Student: The target is a DUF1214 domain-containing protein from Nitrobacteraceae: MTKIVFLATAALAWAGPALANAFDDCVLNKMAGVTSDAAAKAIKEACLRKNSVVIDEGDLRGLRIVGGGYGRYGISNTAGFTAEVKNDTGYIVTEITFGIVIADGQPEYFRVDNFLYQEPGVIYTGLPPDPTVSMRIDPGRSHKFQFSVDRPEIDKKKKWNWFIAGAKGIVTR

The starting binder is a nanobody: DVQLQASGGGSVQAGGSLRLSCVASQNISSLYGMGWYRQVPGSQRERVALIARGIINYAGSVEGRFTISRDNAKNSIYLQMNNLKPEDSAVYYCRADSDGDYWGQGTQVTVSS

Where do they meet?

Tutor: Every structure and effect here is predicted, and none is measured. Numbering runs sequentially along each chain, with no antibody scheme.

The site spans the target's helical E57 and L60, a strand surface including T97, V101, Y109, N161, F163 and A165, and a loop from A103 to P107. The binder's CDR1 lies against E57 and the strands, CDR2 reaches all three regions, and CDR3 meets Q106 and Y109. In its framework, R47 holds the target loop, while R70 and N72 engage E57.

Student: If the binder carries S29H+L31I, does binding suffer?

Tutor: Yes, it is predicted to suffer badly. Binder S29 rests against target E57, and L31 grazes target A165. The variant has no reliable placement, so its new contacts are unknown, and neither mutation can be blamed alone. The starting design remains the template, the best so far.

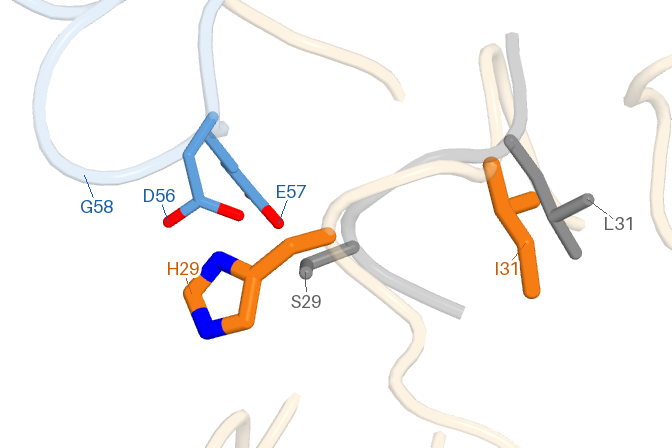
S29H+L31I near target D56, E57 and G58, with old side chains gray, new ones orange and target residues blue. In every panel, a dashed line is a polar contact in that particular model; the discussion ignores those that don't recur across predictions.

Student: Is G33A+R53I a gain or a loss?

Tutor: A predicted gain. Binder A33 adds a methyl group that brushes target F163 while keeping a light touch on Y109. Binder I53 still lies against target E57 but trades L60 for R61. This variant alone cannot divide the credit, and both mutations enter the template.

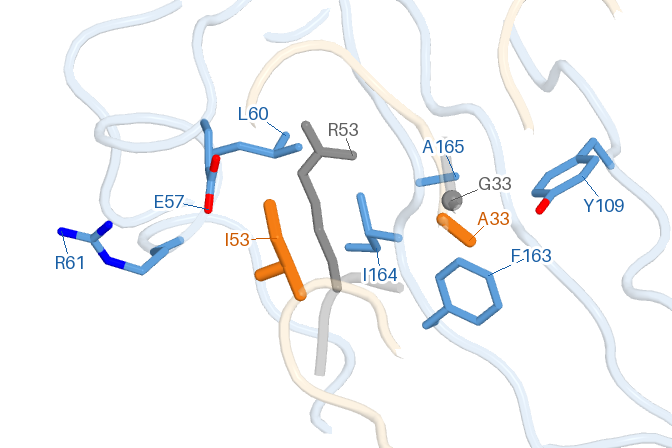
G33A+R53I with target E57, L60, R61, Y109 and F163.

Student: Tighter or looser binding after I53R?

Tutor: Neither, really, as modelled. The restored arginine leaves target E57 and R61 to lie on L60 and hydrogen-bond to its backbone, while binder I55 loses target N161. Since reverting costs little, G33A probably accounts for the previous gain. The template keeps I53.

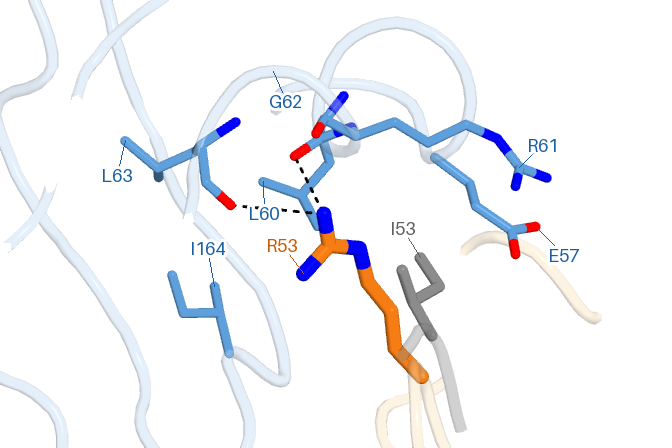
I53R with target E57, L60 and R61.

Student: Would S29G+Y32R+L50H+D97L be a step backward?

Tutor: Yes, predicted binding worsens sharply, and no convincing complex forms. In the template, S29 meets target E57, Y32 covers target T97, Y109 and A165, L50 sits on target V101 and P107, and D97 hydrogen-bonds to target Y109. Too much changes at once to single out a cause.

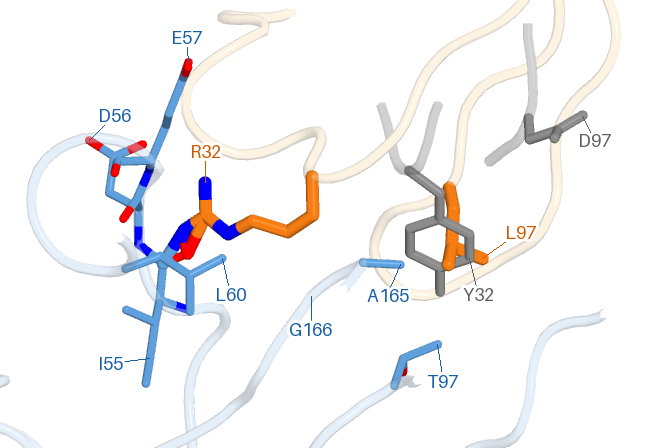
The Y32R and D97L mutations, with target E57, L60, T97 and A165.

Student: With D97G alone, does binding suffer?

Tutor: Yes, severely, by prediction. Binder D97 both leans on target Y109 and hydrogen-bonds to it. Glycine has no side chain for either job and may also loosen CDR3. The variant finds no dependable position.

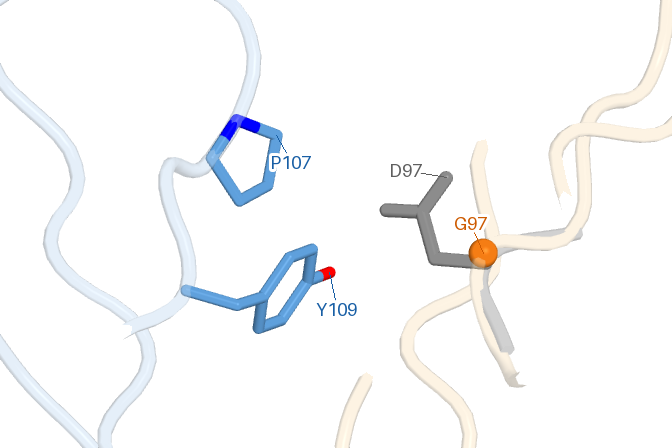
D97G, overlaid on the template's pose, with target P107 and Y109.

Student: Is D97I a gain or a loss?

Tutor: A large predicted loss, again with no settled complex. Isoleucine offers bulk for target Y109, but its side chain cannot hydrogen-bond. Together with the glycine result, that suggests the aspartate's polar interaction is what matters.

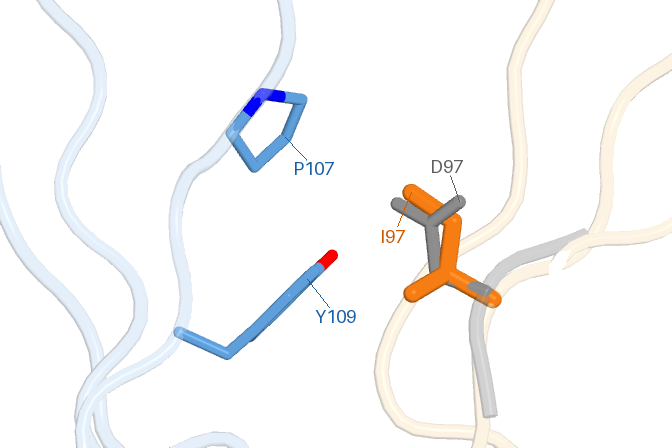
D97I, overlaid on the template's pose, with target P107 and Y109.

Student: Tighter or looser after S29R+N57R?

Tutor: Much looser, as computed, with no trustworthy placement. Binder S29 sits against target E57, and binder N57 skims target V101 and A103. An arginine near a glutamate looks attractive, but either long side chain may be hard to accommodate.

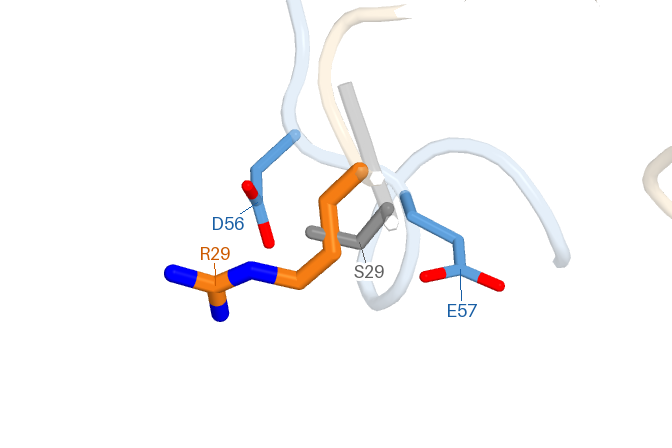
The S29R mutation beside target D56 and E57.

Student: Would Y32W be a step backward?

Tutor: No, a predicted step forward. Binder W32 covers the same target residues as the tyrosine, T97, Y109 and A165, and binder I53 picks up target L60. The broader ring plausibly fills this patch more completely. Y32W joins the template.

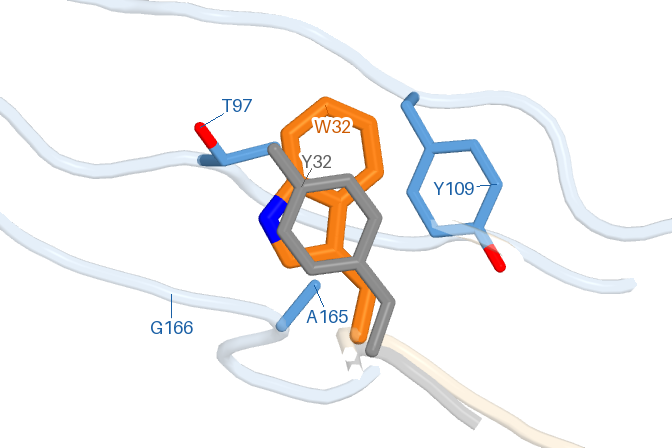
Y32W against target T97, Y109, A165 and G166.

Student: If R95E is made, does binding suffer?

Tutor: Yes, it is expected to suffer greatly. Binder R95 lies along target Q106, whereas the glutamate variant has no clear binding position. Shorter reach or reversed charge could be responsible.

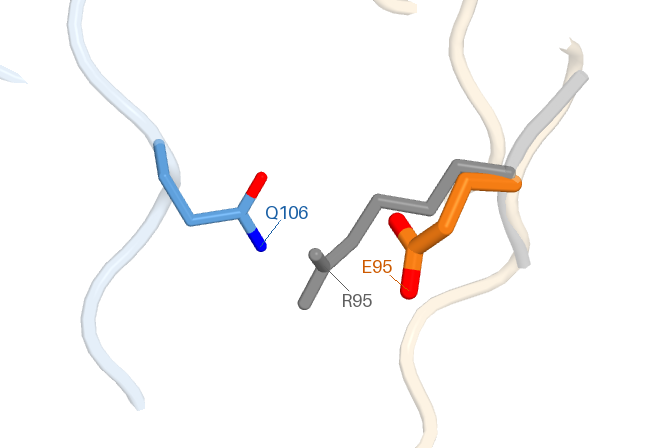
R95E, overlaid on the template's pose, with target Q106.

Student: Is A52E a gain or a loss?

Tutor: A heavy loss in the prediction, leaving no credible complex. Binder A52 sits directly on target F163. A larger, charged side chain probably lacks both room and access to water beside that ring.

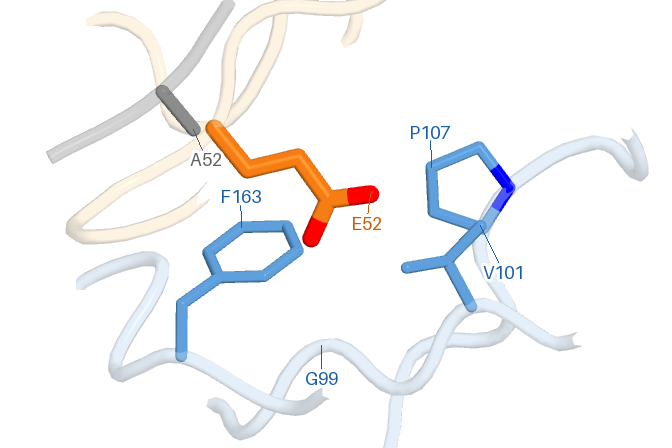
A52E, overlaid on the template's pose, with target V101, P107 and F163.

Student: Tighter or looser after I55L?

Tutor: Tighter, as modelled. Binder L55 meets target N161 and F163 just as isoleucine does, so the contacts don't explain the gain, though its different branching may fit better. I55L enters the template.

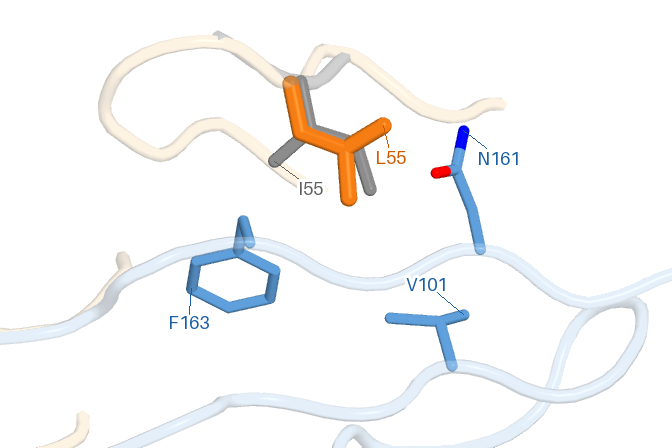
I55L with target V101, N161 and F163.

Student: Would N57F be a step backward?

Tutor: Yes, predicted binding worsens greatly. Binder N57 only skims target V101, A103 and D104, while F57 settles onto V101 and N161. Elsewhere, however, binder Y37 and R47 lose their hydrogen bonds to target Q106 and the D104 backbone, and binder R95 comes off Q106. The ring seems to gain its packing at the target loop's expense.

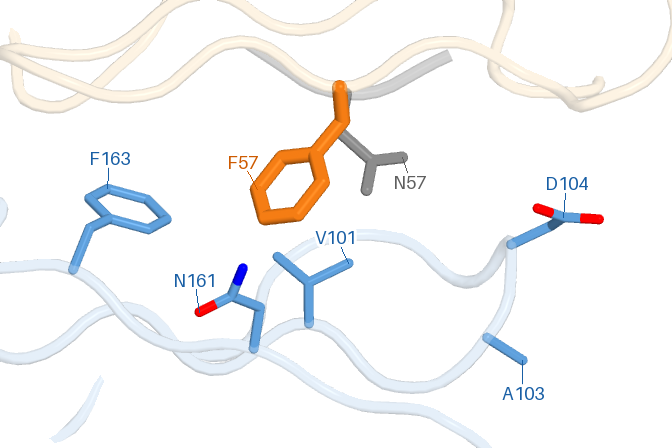
N57F with target V101, A103, D104 and N161.

Student: With L50T+L55Y+A59F+R95L, does binding suffer?

Tutor: Yes, the predicted drop is steep, and the binder's placement becomes uncertain. In the template, L50 rests on target P107, L55 on target N161 and F163, and R95 on target Q106, while A59 grazes target D104. Losing R95 echoes R95E, but any of these mutations could contribute.

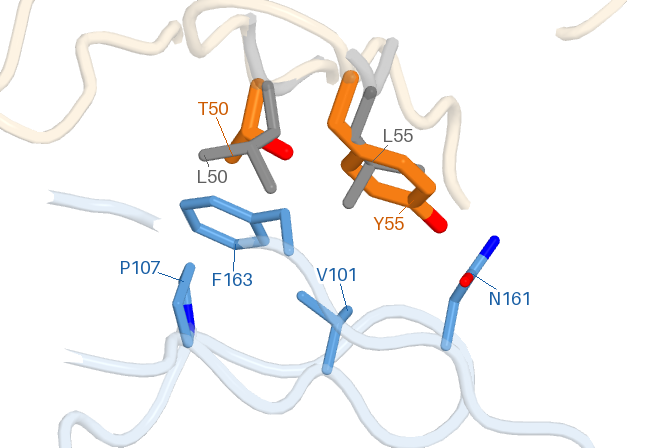
The L50T and L55Y mutations, overlaid on the template's pose, with target V101, P107, N161 and F163.

Student: Is L31F a gain or a loss?

Tutor: Seemingly a wash, by prediction. Leucine and phenylalanine both just brush target A165, so the ring apparently has little to work with. The template keeps L31.

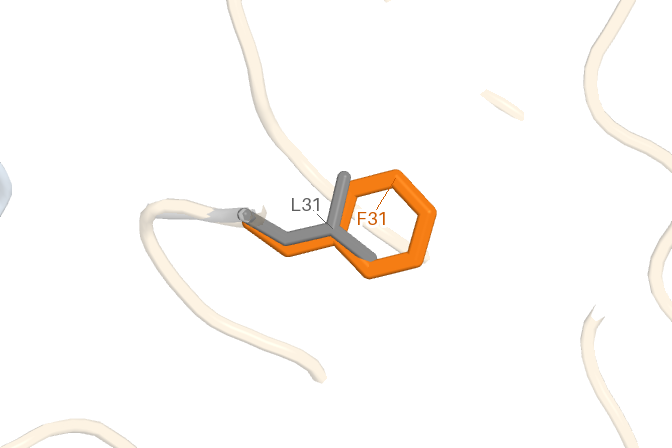
L31F, with no target residue near enough to draw.

Student: Tighter or looser after D101T?

Tutor: Neither, as computed. Binder position 101 has no lasting target contact before or after. Binder Y37, R47 and R95 lose the same loop contacts as with N57F, this time without evident cost, so those losses cannot fully explain that variant's drop. The template keeps D101.

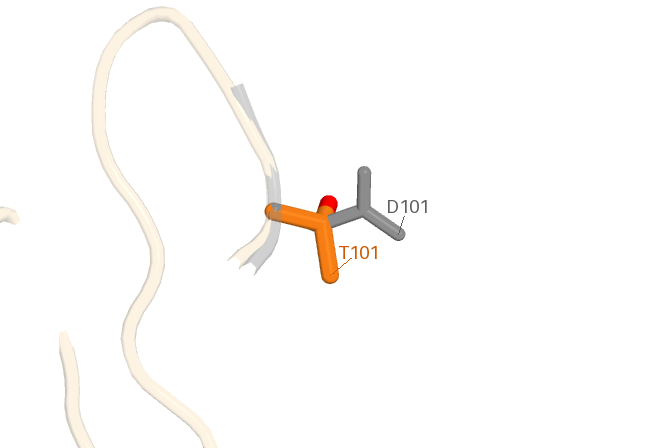
D101T, with no target residue near enough to draw.

Student: Would L31F+I53R+N57F+D101T be a step backward?

Tutor: No, a predicted step forward, and it becomes the template. Where I53 lies on target E57 and R61, R53 forms a salt bridge with E57, stretches along L60 and F163, and hydrogen-bonds to the A165 backbone. Binder F57 again turns light contact into packing on target V101 and N161, while F31 and T101 make no lasting contact. Binder Y37 gains packing on target Q106, although A33 leaves target F163, and R47 and N72 lose their hydrogen bonds to target D104 and E57.

Taken singly, three of these mutations look neutral, I53R on an earlier template, and N57F looks very harmful. Their effects appear to depend on one another, perhaps through a shift in how the binder sits, so none earns the credit alone.

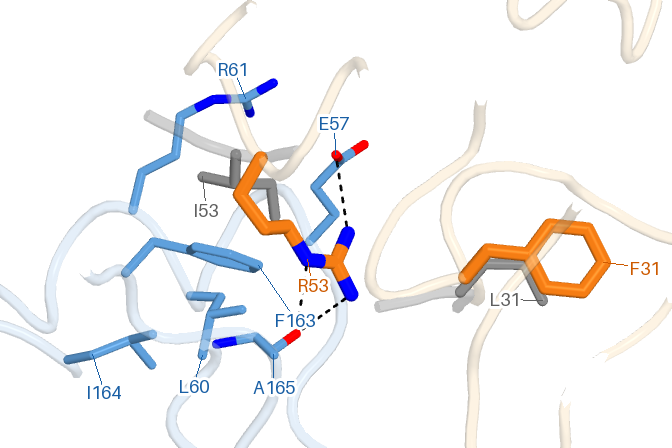
The I53R and L31F mutations, with target E57, L60, F163 and A165.

Student: If A52I is made, does binding suffer?

Tutor: Yes, predicted binding falls sharply. Binder A52 nestles against target F163, and with isoleucine no reliable complex emerges. Since both a hydrophobic and a charged replacement fare badly, size is the likely limit. The template keeps A52.

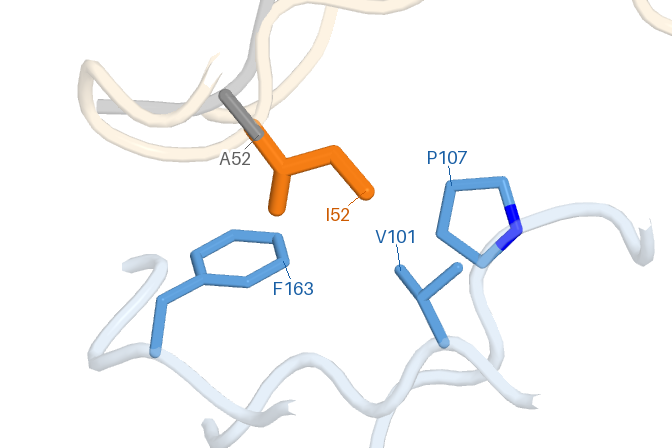
A52I, overlaid on the template's pose, with target V101, P107 and F163.

Student: Which design is best overall?

Tutor: The one carrying L31F+Y32W+G33A+I55L+N57F+D101T, with its original R53 restored. It is predicted to bind far better than the start, with a confidently modelled interface: DVQLQASGGGSVQAGGSLRLSCVASQNISSFWAMGWYRQVPGSQRERVALIARGLIFYAGSVEGRFTISRDNAKNSIYLQMNNLKPEDSAVYYCRADSDGTYWGQGTQVTVSS

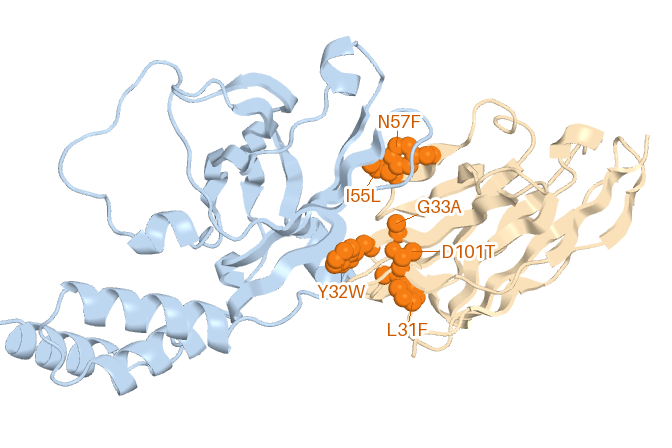
The whole final complex, with the target pale blue, the binder pale orange and side chains that differ from the start as orange spheres.

Student: What does this target want from a binder?

Tutor: On the strands, the predictions favor well-fitted hydrophobic side chains: a broad aromatic at binder 32 over target T97, Y109 and A165, leucine at 55 and a small alanine at 52 against target F163, and probably alanine over glycine at 33.

Around that patch, they favor polar partners, particularly binder D97 for target Y109 and binder R95 for target Q106. Binder R53 and R70 pair with target E57, and binder R47 holds the target loop's backbone, though no variant tests R47 or R70. Binder F57 is favored only in combination, alongside F31, R53 and T101.

The predictions argue against enlarging binder position 52, removing the aspartate at 97 or reversing the charge at 95. They also lean toward keeping binder S29 and L50, though that evidence comes only from variants with several mutations.